# Shaping a nanobody against glutamyl-tRNA amidotransferase

The target is a glutamyl-tRNA amidotransferase, or possibly one domain of it, from unclassified Candidatus Eisenbacteria. The binder is a 121-residue nanobody.

Target sequence: MTDTSILSRIQSDLIAAMKSQDAHALSTLRMLKAALMEAKTKKPKDTALSGEEENAVLQRYVKQRREAIEELSKRGEAERVASEEREIAVTMRYLPQPLAEGELEKLVRAAIARTGAAGPKDAGKVIGAVMAEVKGRAEGGVVSKLVRQALGG

Starting nanobody: QWQLVESGGGLVQAGGSLRLSCTASGFTIGDYTMAWYRQTAGNEREWVAFILIFGRTHYAKSVKGRFTISRDNAKNTVYLQMNSLKPEDTAVYYCATARFPPGKPPPTLYWGQGTPVTVSS

The predicted pose of the binder on its target:
Amino acid sequence: MTDTSILSRIQSDLIAAMKSQDAHALSTLRMLKAALMEAKTKKPKDTALSGEEENAVLQRYVKQRREAIEELSKRGEAERVASEEREIAVTMRYLPQPLAEGELEKLVRAAIARTGAAGPKDAGKVIGAVMAEVKGRAEGGVVSKLVRQALGG
Amino acid sequence: QWQLVESGGGLVQAGGSLRLSCTASGFTIGDYTMAWYRQTAGNEREWVAFILIFGRTHYAKSVKGRFTISRDNAKNTVYLQMNSLKPEDTAVYYCATARFPPGKPPPTLYWGQGTPVTVSS
């Protein structure tokens, strides 16, 4: 075991969160640890999670938080929305950085060229191609907005 | 340290439009969900709209289709475009965001001073 896994980093950061009395970070880190351990249990015996598998667990956790935000936002639950957003922020510390908007714009333009898209009716094809390429480093809403702008918005 | 300053309120006839602005200082609005609330005399503040950190927007049922929340990160400003105004929209409008006090408590809402809007029949 020569690599620093996400699980190992979380275990180390749990100690720091207890010392700083950051209850929200501590709660999030415990939930992330539990999710990683659950994923490991579903693998064959004695098989560790790869870094890519750990990333996938955290990306799923983020997606679930974004879905909760959608529902809470419809009811105007500002404090709960903020709590979910903070959980995402804590989780994102362990994931590759999101693509900068300029880099995402370049990917969108490349996808338009690659798919032969000509106008707004092709937006879904382009969005699908971009989402497959970014692998969670950009939100679907941001991608969709940029694609529609590029195709005639 | 943090400050939210609303502007753009006033008197307008039913069917008219107003654009409210909320300029923030002490923090970057792009890092926070920003909200508009409104309050009529004798009532609690009512949620109107959100713009989430990632840019998605949500509206209360009573204003959906008529109001649009937006932001300009370069100006550190959030807007509320209010179209097809009704007398029921008469209220003081507040800009708000959540703060995370140190320690373990849940976040709390931080408010601007409000800007009054009156919609006449």
């Amino acid at each position: 075991m020569t690599d620093t896994s996400i699980l190992s980093r979380i275990q180390s950061d749990l100690i720091a969160a207890m010392k700083s009395q950051d209850a929200h970070a501590l709660s999030t880190l415990r939930m992330l640890k539990a999710a990683l351990m659950e994923a490991k249990t579903k693998k064959p015996k004695d098989t560790a999670l790869s870094g890519e598998e750990e990333n996938a667990v955290l990306q799923r956790y983020v997606k679930q938080r974004r879905e909760a935000i959608e529902e809470l936002s419809k009811r105007g639950e500002a404090e709960r929305v903020a709590s979910e957003e903070r959980e995402i922020a804590v989780t994102m510390r362990y994931l590759p950085q999101p693509l900068a908007e300029g880099e995402l714009e370049k990917l969108v333009r490349a996808a338009i060229a690659r798919t032969g898209a000509a106008g707004p009716k092709d937006a879904g094809k382009v969005i699908g191609a971009v989402m497959a390429e970014v692998k969670g480093r950009a939100e679907g809403g941001v991608v969709s907005k940029l694609v529609r702008q590029a195709l005639g918005g | 340290q943090w400050q939210l300053v609303e502007s753009g309120g006033g008197l307008v006839q039913a069917g008219g439009s107003l654009r409210l602005s909320c300029t923030a200082s002490g923090f970057t609005i792009g890092d926070y969900t920003m909200a508009w609330y409104r309050q009529t005399a004798g009532n609690e503040r009512e949620w109107v709209a959100f713009i989430l950190i990632f840019g998605r927007t949500h509206y209360a049922k009573s204003v959906k289709g008529r109001f649009t929340i937006s932001r300009d990160n370069a100006k550190n400003t959030v807007y509320l475009q209010m179209n097809s105004l009704k007398p029921e929209d008469t209220a003081v409008y507040y800009c708000a965001t959540a703060r995370f006090p140190p320690g373990k408590p849940p976040p709390t809402l931080y408010w601007g001073q409000g800007t009054p809007v009156t919609v006449s029949s």

Every structure here is computed, and every effect comes from comparing predicted interfaces, not from measurement. Numbering runs sequentially along each chain rather than following an antibody scheme.

The starting design sits across two target helices and the turn between them. Its framework residue W47 and CDR2 residue F50 cover the turn around target G76, while binder R56 and H58 reach target E70. Binder T33 and the backbone of I53 hydrogen-bond to target E85. From CDR3, F100, P107 and L109 lie along the target helix between A78 and R86. This is our first baseline, the best design so far, on which new substitutions are made.

## 1. T33L and I53V

Binder T33 hydrogen-bonds to target E85, and I53 meets the same glutamate through close contact and a backbone hydrogen bond. With both substitutions, predicted binding rises, and this design becomes the baseline.

L33 now rests against target V81 and A82, V53 keeps its predecessor's contacts, and binder F50 and L52 also reach V81. The binder's F54 backbone gains a bond to E85. A better-covered hydrophobic patch may explain the gain, though neither substitution is tested alone.

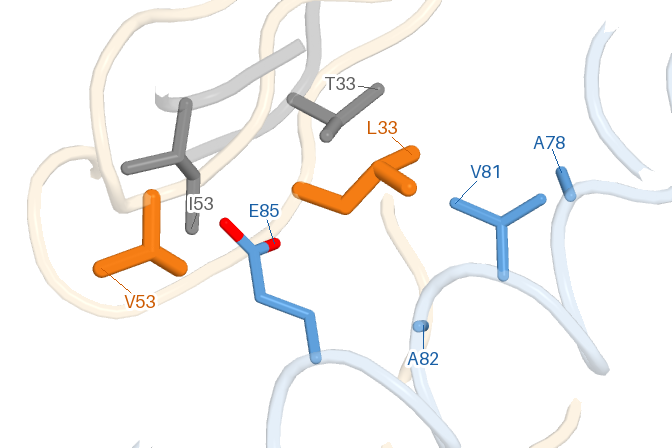
T33L and I53V beside target V81, A82 and E85, with old side chains gray, new ones orange and target residues blue. In every panel, a dashed line is a polar contact in that particular model; only those that persist from model to model count as bonds in the text.

## 2. T108N and L109K

In CDR3, T108 grazes target E79 while L109 leans against it. It would seem that this pair leaves predicted affinity far lower, so the baseline stays.

The nanobody can no longer be placed reliably. Lysine might look like a good partner for glutamate, but leucine's nonpolar fit could matter more.

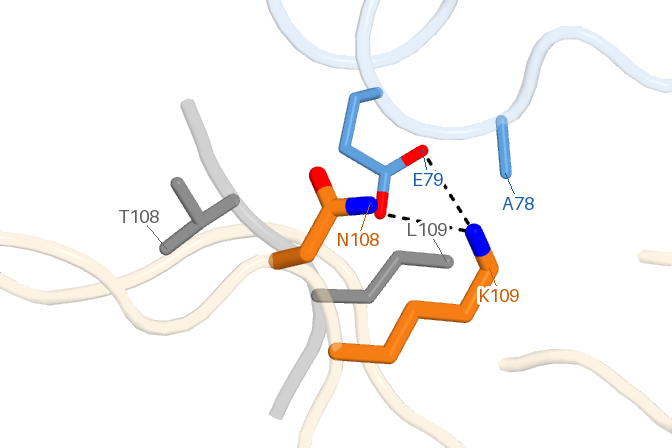
T108N and L109K near target A78 and E79.

## 3. L52R and F54K

In CDR2, L52 touches target V81 and E85. F54 touches target E85, I88 and A89, and its backbone bonds to E85. The call for these substitutions is that modelled binding is about flat, and neither is kept.

R52 forms salt bridges with target E70 and E85, but K54 has no lasting contact and binder V53 loses its hold on E85. The gains and losses plausibly cancel.

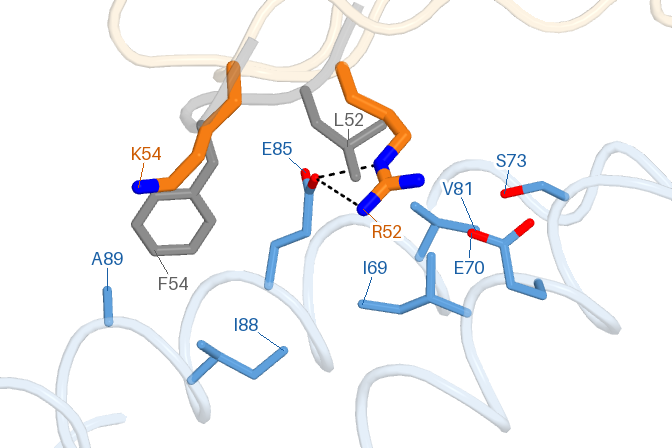
L52R and F54K with target E70, V81, E85, I88 and A89.

## 4. K104H and P106K

Here two CDR3 positions are examined: K104, which brushes target H24, and P106, which has no consistent partner. Predicted binding is enhanced, and both substitutions join the baseline.

H104 only skims target A23 and H24, and K106 makes no stable contact. Elsewhere, backbone hydrogen bonds appear from binder G103 to target Q21 and from binder L109 to target E79. The pair may work indirectly, letting the loop settle differently.

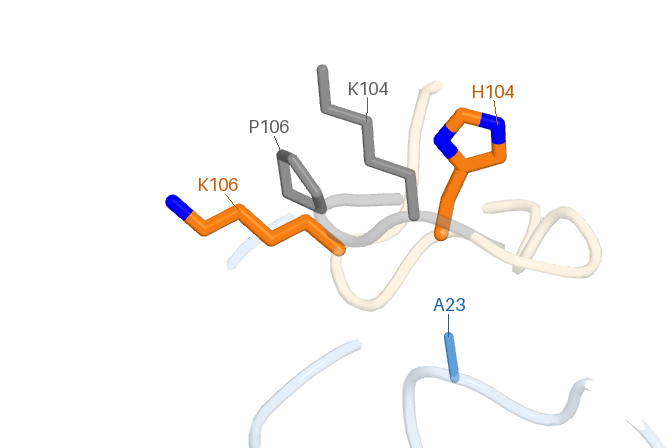
K104H and P106K with target A23.

## 5. P107H and L109N

Binder P107 rests on target E79 and S83, while L109 contacts E79 and bonds to it through the backbone. With these substitutions, computed binding drops sharply, and the baseline stands.

No dependable docking arrangement emerges. Two polar replacements may spoil the close fit of CDR3 against the helix.

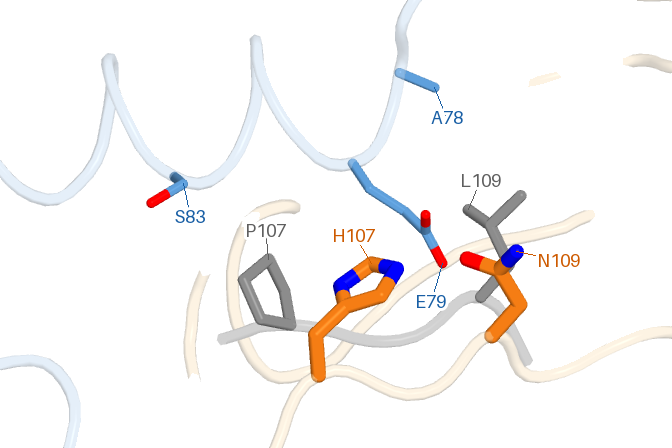
P107H and L109N laid onto the baseline pose, near target A78, E79 and S83.

## 6. F50L and L109W

Binder F50 spans target S73, G76, A78 and V81, and L109 lies against target E79. This pair appears to leave predicted affinity much lower, and it is set aside.

The binding position becomes uncertain. Leucine may underfill the space at the turn, tryptophan may crowd the helix, or both.

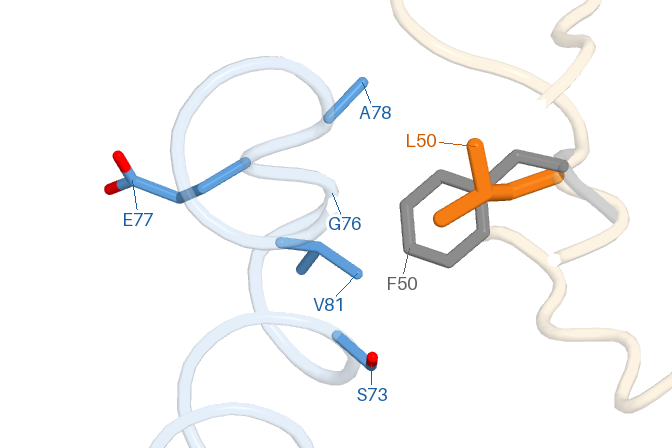
F50L overlaid on the baseline pose, with target S73, G76, A78 and V81.

## 7. F100Y and L109K

Binder F100 nestles among target H24, A82, S83 and R86, while L109 meets target E79. The prediction puts binding steeply down, leaving the baseline unchanged.

There is no trustworthy pose to inspect. Because L109K also features in design 2's loss, tyrosine's added hydroxyl cannot be singled out.

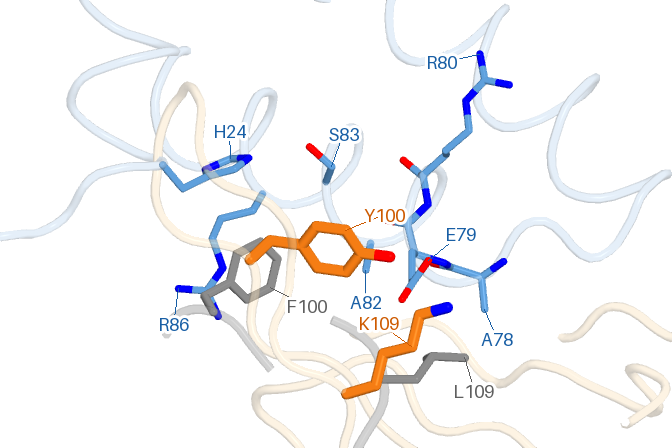
F100Y and L109K laid onto the baseline pose, with target H24, E79, A82, S83 and R86.

## 8. F50W and L109F

This design enlarges binder F50, over the target's G76 turn, and L109, beside target E79. Modelled binding is greatly diminished, and neither substitution stays.

The complex has no convincing arrangement. Crowding is possible, but design 6 fares badly with a smaller residue at 50, so shape may matter, or losing L109 may account for both results.

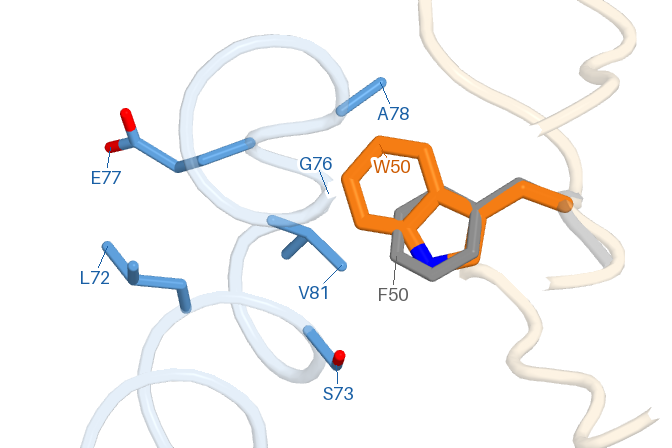
F50W superimposed on the baseline pose, near target S73, G76, A78 and V81.

## 9. L52K and F100D

Binder L52 contacts target V81 and E85, and F100 contacts target H24, A82, S83 and R86. With charges at both positions, predicted binding falls a long way, and the baseline holds.

K52 hydrogen-bonds to target S73, and D100 forms a salt bridge with R86 but gives up the ring's other partners. Binder L33 also loses target A82, F50 loses V81, and F54 loses its bond to E85. The new polar contacts probably cannot repay the lost packing.

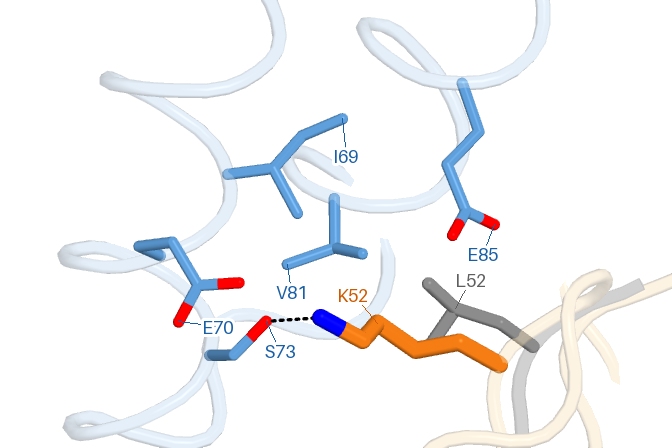
L52K among target I69, S73, V81 and E85.

## 10. Y32N and P101L

Y32 in CDR1 only grazes target R86, and P101 in CDR3 has no regular contact. These substitutions seem to leave expected affinity about where it was, and they are not carried forward.

Neither new residue engages the target steadily, suggesting that both positions are peripheral.

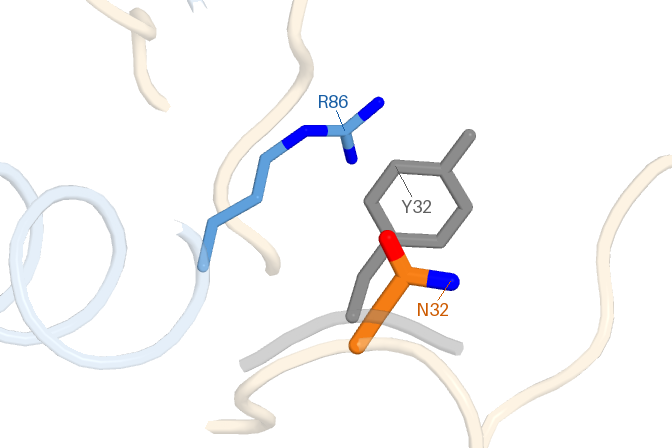
Y32N with target R86.

## 11. L52Y and L109V

Binder L52 sits against target V81 and E85, and L109 against target E79. The computed verdict is that binding is far down, so both leucines remain.

The nanobody's placement is unresolved. Valine is hydrophobic but shorter than leucine, so reach may matter at 109, although tyrosine's bulk at 52 could also contribute.

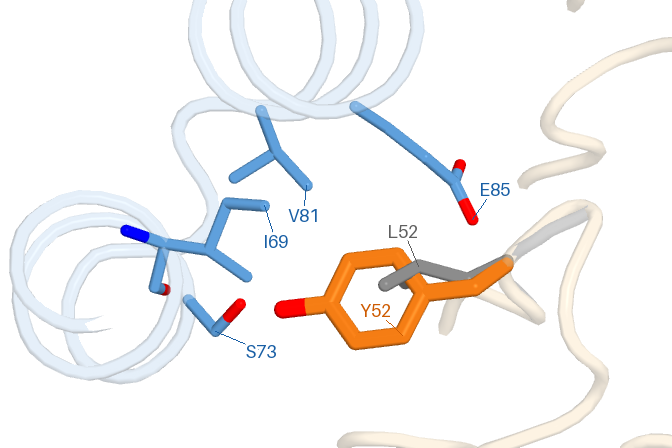
L52Y laid onto the baseline pose, with target I69, S73, V81 and E85.

## 12. G103R and T108S

Here the substitutions fall on binder G103, bonded backbone to backbone with target Q21, and T108, in slight contact with target E79. Predicted binding is essentially unaffected, and the baseline is retained.

R103 preserves the backbone bond and adds packing and further hydrogen bonding with Q21, while S108 still just brushes E79. The contacts do not explain why no gain follows.

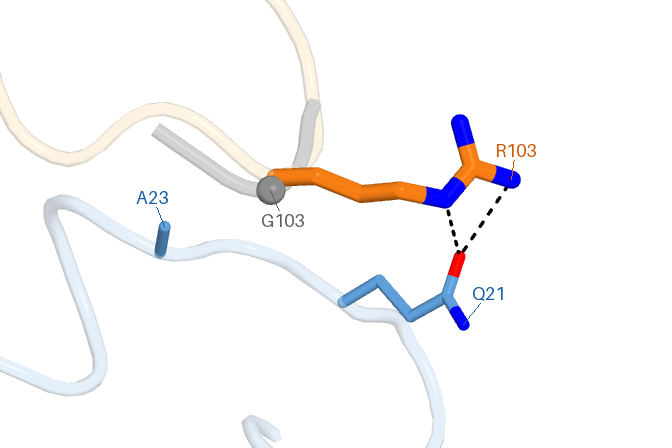
G103R beside target Q21 and A23.

## 13. F50Y and P107N

Binder F50 covers the target's turn and V81, while P107 meets target E79 and S83. With this pair, binding drops heavily in the model, and the design is discarded.

No reliable pose results, even with L109 intact. A hydroxyl may fit poorly at the turn, or CDR3 may need proline's rigidity.

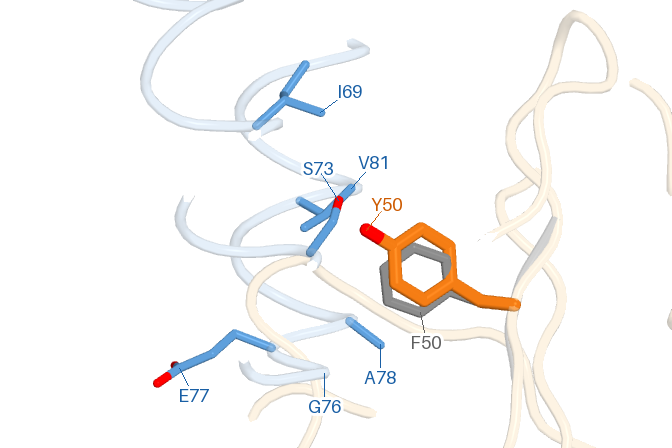
F50Y overlaid on the baseline pose, with target S73, G76, A78 and V81.

## 14. P107T and L109K

Binder P107 and L109 both press against target E79, with the proline also reaching S83. It would seem that these substitutions leave modelled affinity far lower, and neither is adopted.

The prediction cannot settle on a placement. As in design 5, making both residues polar probably disturbs the loop's seat on the helix.

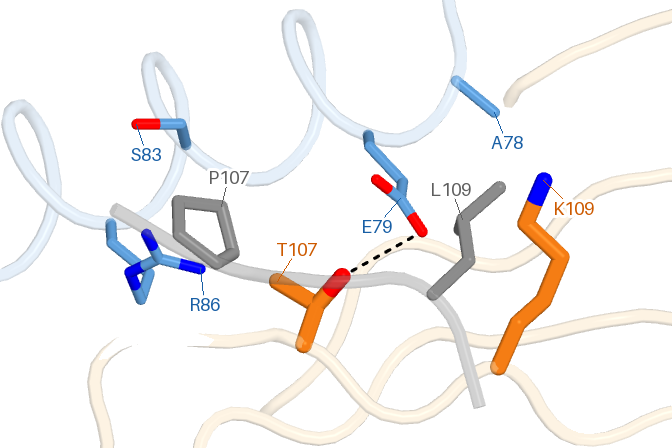
P107T and L109K near target A78, E79, S83 and R86.

## 15. F100T and G103I

Binder F100 bridges target H24 and the helix around A82, and G103 bonds to the backbone of target Q21. The call here is that predicted binding is sharply down, so the baseline stays.

The pose is too uncertain to read. Since position 103 accepts arginine in design 12, losing the aromatic ring is the likelier cause, though branched isoleucine could also strain the loop.

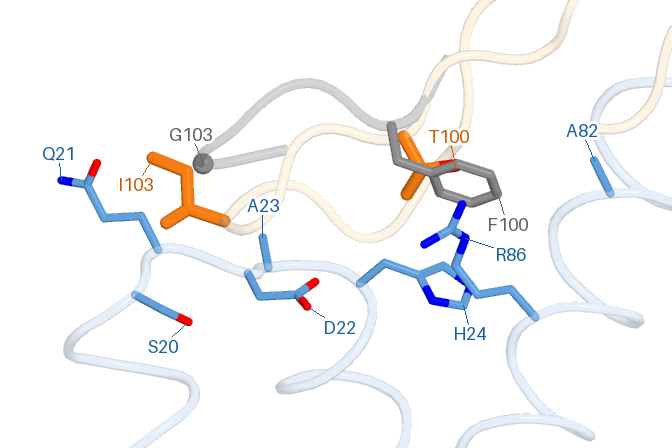
F100T and G103I laid onto the baseline pose, with target Q21, H24, A82 and R86.

## What this target wants

The best overall is design 4, carrying T33L, I53V, K104H and P106K. Its predicted binding is far better than the starting design's, and its modelled interface is moderately confident.

Final nanobody: QWQLVESGGGLVQAGGSLRLSCTASGFTIGDYLMAWYRQTAGNEREWVAFILVFGRTHYAKSVKGRFTISRDNAKNTVYLQMNSLKPEDTAVYYCATARFPPGHPKPTLYWGQGTPVTVSS

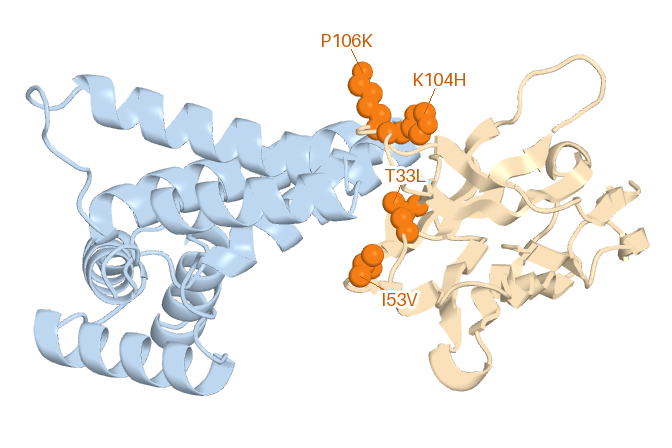
The final complex, with the target pale blue, the binder pale orange and side chains that differ from the start as orange spheres.

The predictions favor nonpolar cover over target V81, A82 and the nearby turn, supplied by binder L33, F50 and L52 and flanked by W47 and H58. Along the helix, they favor phenylalanine at binder position 100, proline at 107 and leucine at 109. The favored design makes its hydrogen bonds through the binder's backbone: V53 and F54 to target E85, L109 to target E79, and G103 to target Q21.

They argue against replacing binder F50, F100, P107 or L109, even with similar residues. Every design that does so fares far worse, although paired substitutions leave individual blame uncertain. Binder positions 32, 101, 103 and 108 tolerate at least some change, as do 52 and 54 together. Despite the target's charged surface, the designs that add salt bridges bring no predicted gain, so avoid trading close packing or backbone bonds for charge pairing.